# Substitutions in a minibinder against a Nocardioides ADP-ribosyltransferase

The target is NAD(+)--protein-arginine ADP-ribosyltransferase from Nocardioides.

Target sequence: MTQTPDLETLLSTLEQLPPHEGLVFRGCEARSHERWPGRAHVSDRLLSGSRDPRVATDNFTTEAVYAILSRTGRSIEQFSAAREEREVVFLPGTVFTLVTRVRVKDLGVTIVEEFDPGDPSTVEPGVEPEAVDFAALQEEIGRAILEAALREPVPAPKAGKFAGDIA

Starting binder sequence: MSEADELLARMREAVGDDYEALTLIQKRIYRSFMRIHFYFEKNEPKMSPEQQEDGLAALREILDYFIRLVNQ

Here is the predicted structure of the unmutated complex.
């Protein structure tokens, strides 16, 4: 197909890129996290975020932000013409669970965790049943946002690429 | 029969004999469901009540979404 001549090849290529285990940010409207249906959502599309809160929020002009604990998001930073965007792409089939909602100064923050158990038959590293210290995670998120807010604005990213509802 | 087993039965019924007819996206969502279910089946005795409820919520919500995608 000419529009997506080989979706399978695109997804397979993205799956070969390095996974990012860590924080990813995605801007949103203040009311977007209130629309989260239940506790989990599975994505049916490619979903972009940035490791840089300034990029994700268009220099904090969005009303709120998702802070995502990524396990399998694909870092495309090294392969992007706009490396400063520090882009991470989540593939269709990625499952996100709501952890909590907090406020960092005037910014609403919806904390989301990728739920990736991995393949239990092979006991893969990214799936260890290690408990997440959510208090430490929340502190890390707050620190990342506050430090980013003190830095120089980044050049404006293209029109909301890293913003919009997850669910 | 546990709720997780009931959800698995419903997912299998939703797919029927037509796995190969599923779109690539639907197959990926199906695989996500199956990986979570197998994890839950293997680890349920070690999971806290909150972890168990989070896992069940994920299975319910993925199944509901999958059924909507298949029936659209």
């Amino acid at each position: 197909m000419t529009q997506t001549p080989d979706l399978e090849t695109l997804l397979s290529t993205l799956e070969q890129l390095p996974p990012h285990e860590g924080l990813v940010f995605r801007g949103c409207e203040a009311r977007s996290h209130e629309r989260w249906p239940g506790r989990a959502h599975v994505s049916d599309r490619l979903l972009s975020g940035s490791r840089d809160p300034r990029v994700a929020t268009d220099n904090f002009t969005t009303e709120a932000v998702y802070a995502i604990l990524s396990r399998t998001g694909r870092s495309i930073e090294q392969f992007s013409a706009a490396r400063e965007e520090r882009e991470v792409v989540f593939l269709p089939g990625t499952v996100f669970t709501l952890v909590t909602r907090v406020r960092v100064k005037d910014l609403g923050v919806t904390i989301v965790e990728e739920f990736d158990p991995g393949d239990p038959s092979t006991v893969e590293p990214g799936v260890e049943p290690e408990a997440v210290d959510f208090a430490a995670l929340q502190e890390e998120i707050g620190r990342a946002i506050l430090e980013a807010a003190l830095r120089e604005p980044v050049p404006a990213p293209k029109a909301g690429k890293f913003a919009g509802d997850i669910a | 029969m546990s709720e997780a087993d009931e959800l698995l039965a419903r997912m299998r019924e939703a797919v029927g004999d037509d796995y190969e007819a599923l779109t690539l996206i639907q197959k990926r969502i199906y695989r996500s469901f199956m990986r979570i279910h197998f994890y839950f089946e293997k680890n349920e005795p070690k999971m806290s009540p909150e972890q168990q409820e989070d896992g069940l919520a994920a299975l319910r919500e993925i199944l509901d979404y999958f059924i909507r995608l298949v029936n659209q």

Every structure and binding outcome here is a computed prediction, untested by experiment.

## The central helix and its neighbors

Trial 1 combines R28I, E53D and L69F. Binder Arg28 forms a salt bridge with target Glu15, rests on target Leu91 and Pro92, and hydrogen-bonds to that proline's backbone; binder Glu53 and Leu69 only graze target Arg39 and Asp44. Computed binding goes down sharply, so the starting design remains the incumbent, the best so far. The variant cannot be placed reliably. Losing the salt bridge is a plausible cause, though no substitution is isolated.

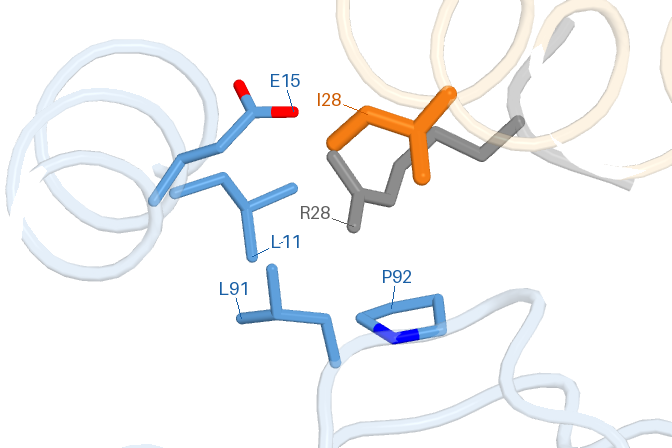
R28I near target Glu15, Leu91 and Pro92, with the old side chain gray, the new one orange and target residues blue. Throughout, dashed lines are the polar contacts of just the one model drawn; some don't hold up in repeat predictions, and the text doesn't count them.

Trial 2, K46R, replaces a lysine with no lasting target contact. Predicted affinity is about the same, and the incumbent stays. The arginine reaches target Gly126 and Pro129, apparently to little effect.

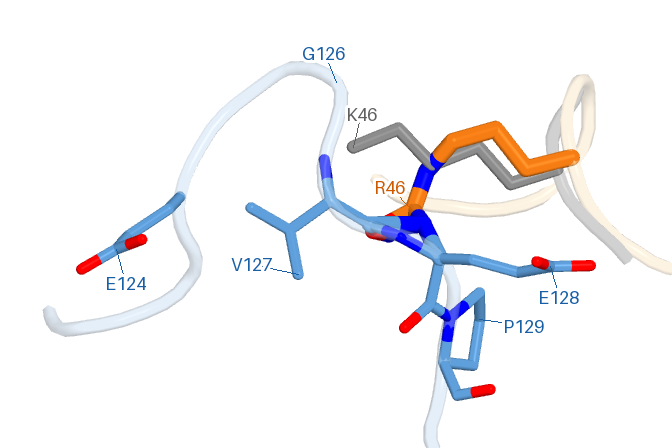
K46R beside the target loop from Glu124 to Pro129.

Trial 3 pairs R35D with Y39F. Binder Arg35 hydrogen-bonds to the backbone of target Gly118, and binder Tyr39 lies against target Pro117. The modelled interaction gets weaker. The phenylalanine keeps that contact and adds target Pro129, but the aspartate merely brushes target Pro117 and Pro120. Its inability to donate arginine's hydrogen bond may contribute.

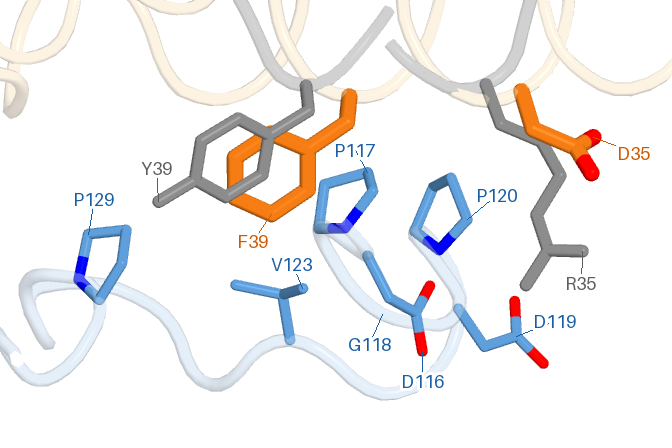
R35D and Y39F near target Pro117, Gly118, Pro120 and Pro129.

Trial 4, Y39E, changes only the ring resting on target Pro117. The predicted loss is large. The glutamate lies close to target Glu128, and the binder shifts, probably because charge repulsion has replaced aromatic packing.

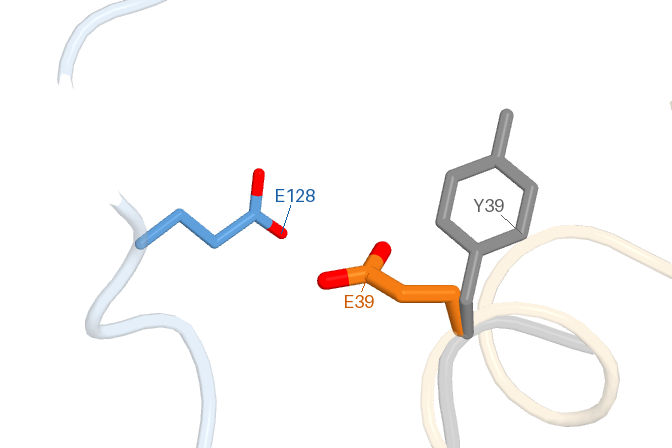
Y39E near target Glu128, with the old binder laid onto the new pose.

Trial 5 makes I62D, where the isoleucine touches target Val42 and Val95. Predicted affinity is far lower, and no dependable binding arrangement emerges. Burying a carboxylate against two valines would likely cost its hydration without supplying a polar partner.

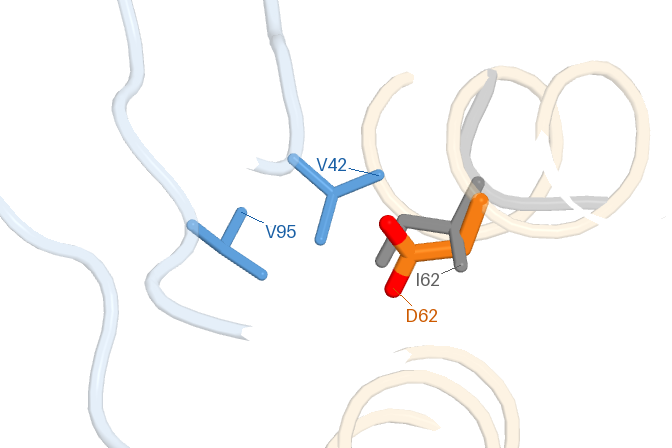
I62D near target Val42 and Val95, with the variant laid onto the earlier design's pose.

## The long target loop and Phe115

Trial 6 brings I36T, F38A and E50D. The isoleucine contacts target Val95, Phe115 and Pro117, the phenylalanine covers target Pro120, and the glutamate skims target Arg39. The variant is far inferior by the score. Threonine retains only target Phe115, alanine still meets Pro120, and the aspartate gains a backbone-mediated hydrogen bond with Arg39. Shrinking two hydrophobic side chains together may remove too much packing.

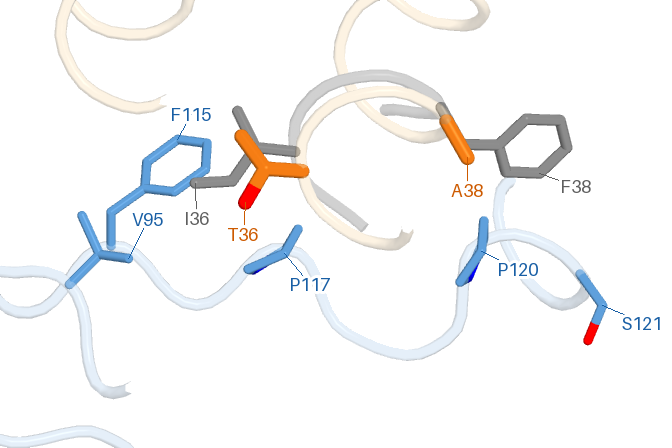
I36T and F38A near target Val95, Phe115, Pro117 and Pro120.

Trial 7 combines N43R, K46Y and E50D. Binder Asn43 and Lys46 have no steady partners, and binder Glu50 skims target Arg39. Computed binding goes up, and all three substitutions enter the incumbent. The arginine contacts target Val123 and Pro129 and hydrogen-bonds to the Val127 backbone, while the tyrosine covers target Pro125 and Gly126. The aspartate remains marginal. Broader coverage of the loop probably helps, but the credit cannot be divided.

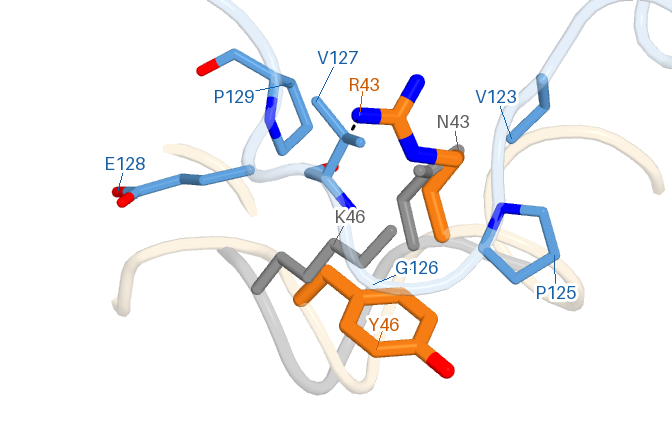
N43R and K46Y along target Val123, Pro125, Gly126, Val127 and Pro129.

Trial 8 makes I36T alone, at the isoleucine touching target Val95, Phe115 and Pro117. The modelled interaction is essentially unchanged, and isoleucine stays. Threonine again reaches only Phe115. This tolerance suggests that trial 6 suffered from F38A or from the combination, although the surrounding sequence now differs.

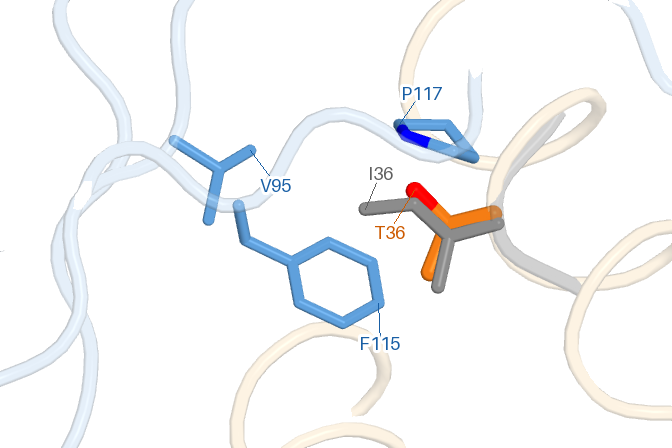
I36T facing target Val95, Phe115 and Pro117.

Trial 9, G55V, replaces a glycine that scarcely reaches target Phe115. The result is a predicted gain, and the substitution is carried forward. Valine now sits against the aromatic ring, plausibly filling a hydrophobic gap that glycine leaves open.

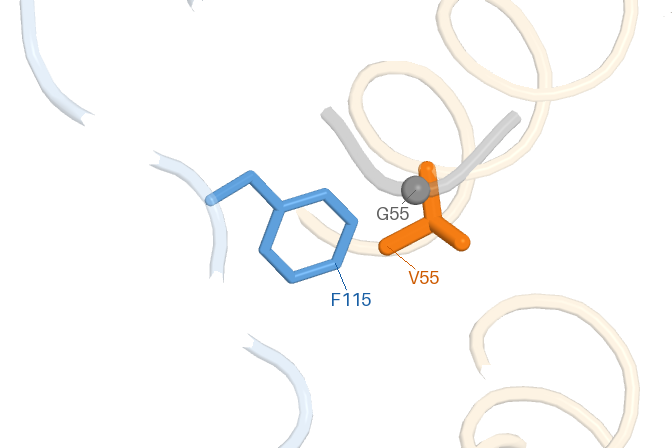
G55V beside target Phe115.

## The strand face and its flanks

Trial 10 pairs A58I with E61D. The alanine lightly touches target Ala40 and Phe115, and the glutamate lies on target Pro37 and Ala40. Predicted affinity is higher, making this the incumbent. Isoleucine spans target Ala40, Thr97 and Phe115, while the aspartate hydrogen-bonds to the target backbone at Arg39 and Ala40. Binder Arg35 also gains a salt bridge with target Asp116. Both fuller packing and the new polar contacts could contribute.

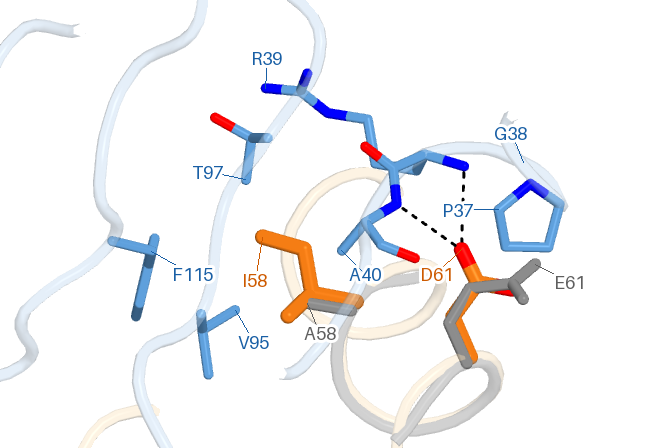
A58I and E61D near target Arg39, Ala40, Thr97 and Phe115.

Trial 11 introduces L24N, K42R and I62K. The leucine contacts target Leu7, Glu8 and Leu11, the lysine grazes target Val123 and Pro125, and the isoleucine sits on target Val42 and Val95. Computed binding goes down. Asparagine makes a backbone-mediated hydrogen bond with target Glu8, and arginine bonds to the target backbone at Pro120 and Val123. Binder Lys62 keeps target Val42 and bonds to the Gly93 backbone, but loses Val95. The added hydrogen bonds seemingly fail to repay the lost hydrophobic packing.

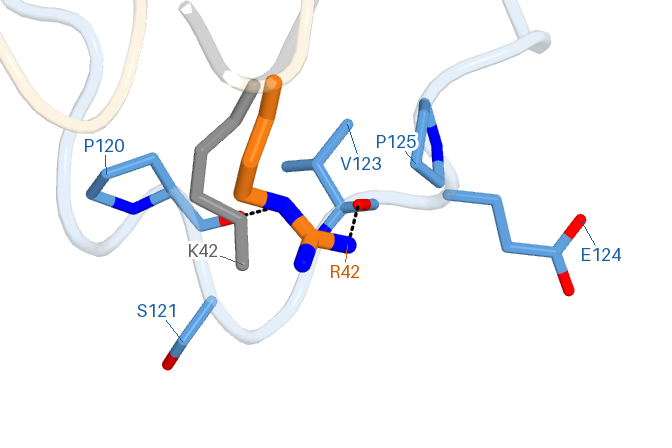
K42R near target Pro120, Val123 and Pro125.

Trial 12 makes R43A and Y46E. In the incumbent, the arginine bonds to the backbone of target Glu124 and Val127 and pairs with Glu128, while the tyrosine covers target Pro125 and Gly126. The variant is level by the score and is not adopted. Alanine touches target Val123, and glutamate keeps Pro125 while bonding to the Gly126 backbone. Binder Met47 and Gln51 also pick up loop contacts, suggesting that this loop can be held in several ways.

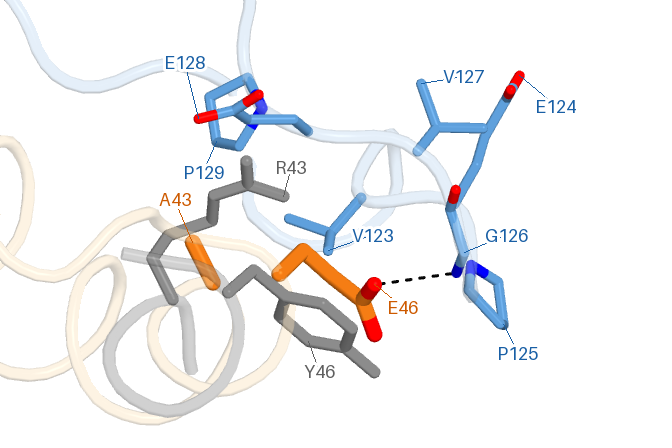
R43A and Y46E along the target loop from Val123 to Pro129.

Trial 13 repeats I36T on the current incumbent, whose isoleucine still contacts target Val95, Phe115 and Pro117. Predicted affinity hardly moves, so nothing is carried forward. Only the Phe115 contact survives, suggesting that the other two are dispensable here.

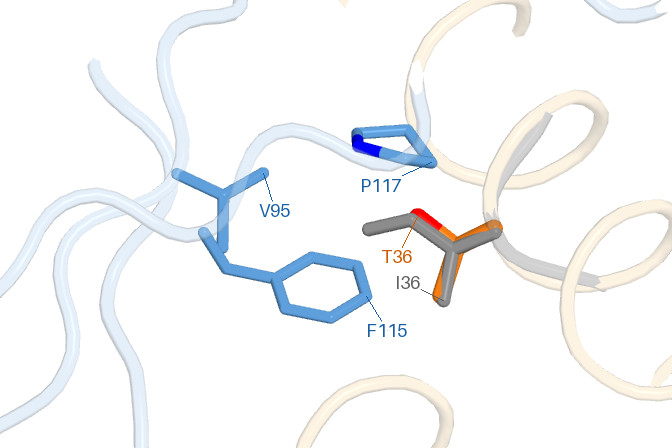
I36T with target Val95, Phe115 and Pro117.

Trial 14 combines R35K, D54W and Y65K. The arginine engages target Asp116, Pro117 and Gly118, and the aspartate pairs with target Arg39. The tyrosine rests on target His41, Val42 and Asp44, hydrogen-bonding to the last. Computed binding holds steady, and the incumbent stands. Binder Lys35 keeps the salt bridge to target Asp116, binder Lys65 forms one with target Asp44, and tryptophan lies on target Thr97 and Phe115. New contacts may offset those given up.

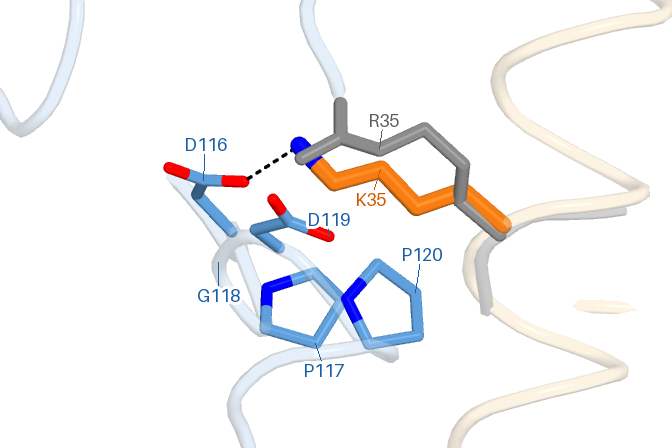
R35K beside target Asp116, Pro117, Gly118 and Pro120.

Trial 15, I36V, trims one carbon from the side chain touching target Val95, Phe115 and Pro117. There is no clear predicted gain or loss, and isoleucine remains. Valine gives up only Val95, consistent with this position's tolerance of threonine.

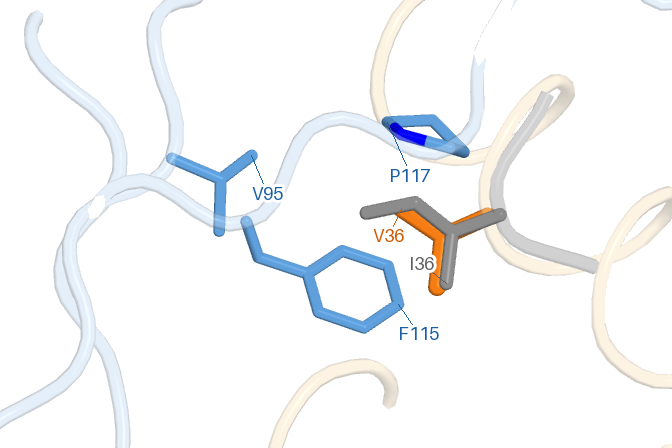
I36V facing target Val95, Phe115 and Pro117.

## Around target Glu15, Asp44 and Arg39

Trial 16 makes R28K. The arginine contacts target Leu11 and Pro92, bonds to the proline's backbone and pairs with target Glu15. The modelled interaction is about as strong, leaving the incumbent in place. Lysine keeps only the salt bridge, so charge may be this position's main contribution.

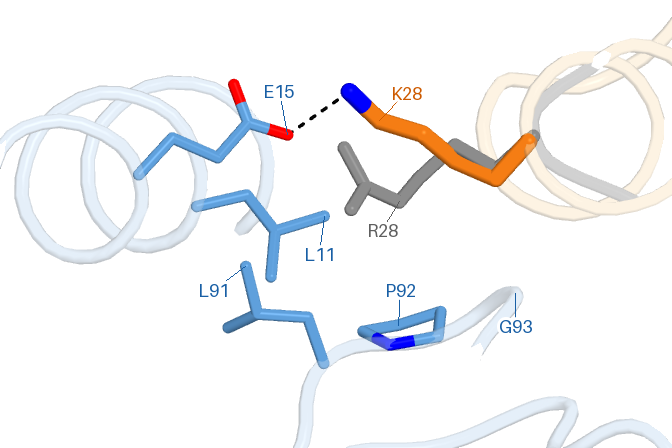
R28K near target Leu11, Glu15 and Pro92.

Trial 17 pairs A57Q with Y65G. The alanine touches target Arg39, and the tyrosine contacts target His41, Val42 and Asp44. Predicted affinity is similar, and neither substitution is kept. Glutamine still meets Arg39, whereas glycine has no lasting partner. The contacts do not explain why removing the ring costs so little.

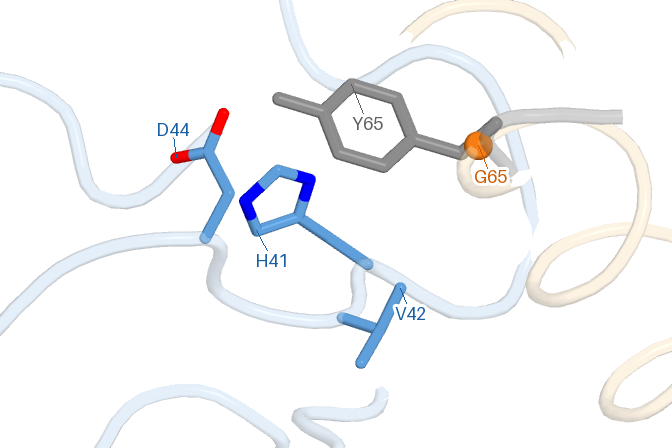
Y65G beside target His41, Val42 and Asp44.

Trial 18 brings I25V, I29L and V55I. Binder Ile25 sits on target Leu7, Asp44 and Pro92, binder Ile29 on target Val42 and Asp44, and binder Val55 on target Phe115. The modelled interaction gets much weaker. The new valine contacts target Leu11 and Pro92, leucine only brushes target Val42, Ser43 and Gly93, and isoleucine keeps target Phe115. Binder Leu24 also changes partners along the target helix. All three substitutions preserve hydrophobicity, so altered shape is the likely problem, though none can be singled out.

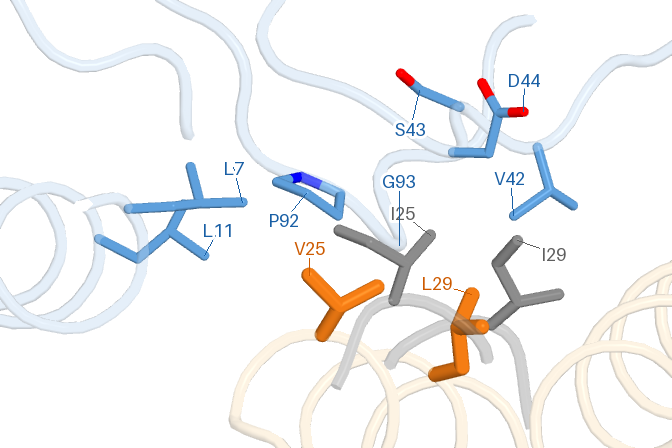
I25V and I29L near target Leu7, Leu11, Val42, Asp44 and Pro92.

Trial 19, A57M, lengthens the side chain lying against target Arg39. Computed binding is effectively unchanged, and alanine stays. Methionine meets the same residue, its extra length apparently finding nothing more to hold.

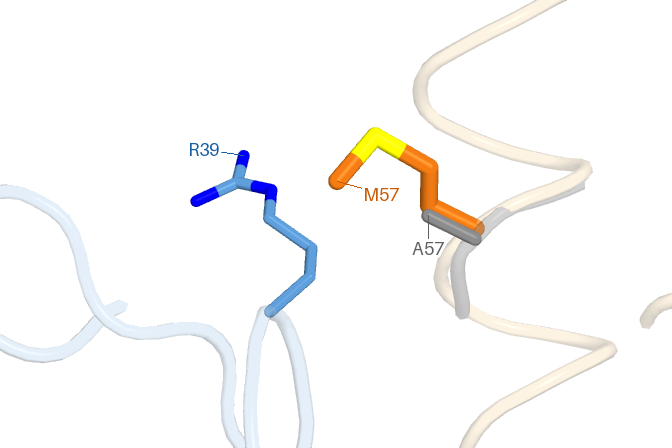
A57M beside target Arg39.

## The whole interface

The best design is the incumbent from trial 10, carrying N43R, K46Y, E50D, G55V, A58I and E61D. Its predicted affinity is far higher than the starting design's, and its interface is modelled with confidence.

Final binder sequence: MSEADELLARMREAVGDDYEALTLIQKRIYRSFMRIHFYFEKREPYMSPDQQEDVLAILRDILDYFIRLVNQ

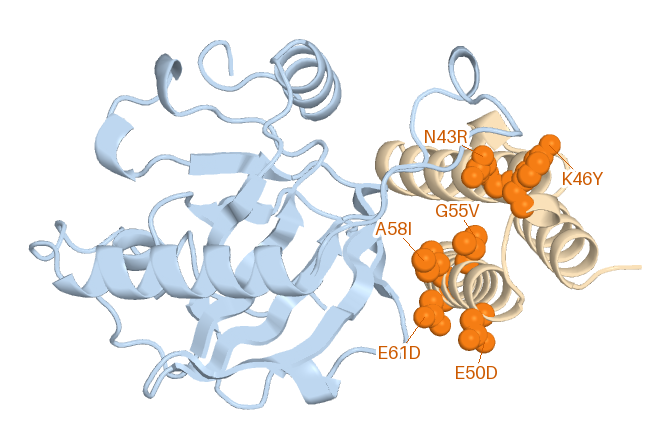
The final complex, with the target pale blue, the binder pale orange and side chains that differ from the start as orange spheres.

The predictions favor hydrophobic coverage of the target's strands: binder Val55 and Ile58 around target Phe115, and binder Ile62 on target Val42 and Val95. They also favor keeping binder Leu24, Ile25 and Ile29, although each is changed only alongside other residues.

Around that core, they favor a positive side chain at binder position 28 for target Glu15 and probably at 35 for target Asp116. Rings at binder positions 38 and 39 appear to suit target Pro120 and Pro117. Binder Asp61 can engage the target backbone, and positions 43 and 46 can hold the long loop with more than one chemistry. Binder positions 36, 54, 57 and 65 appear more forgiving.

The predictions disfavor charge at binder position 62, an acid at 39 and possibly at 35, and shrinking 36 and 38 together. Even conservative swaps among the hydrophobic residues at 25, 29 and 55 can, in combination, bring a large predicted loss.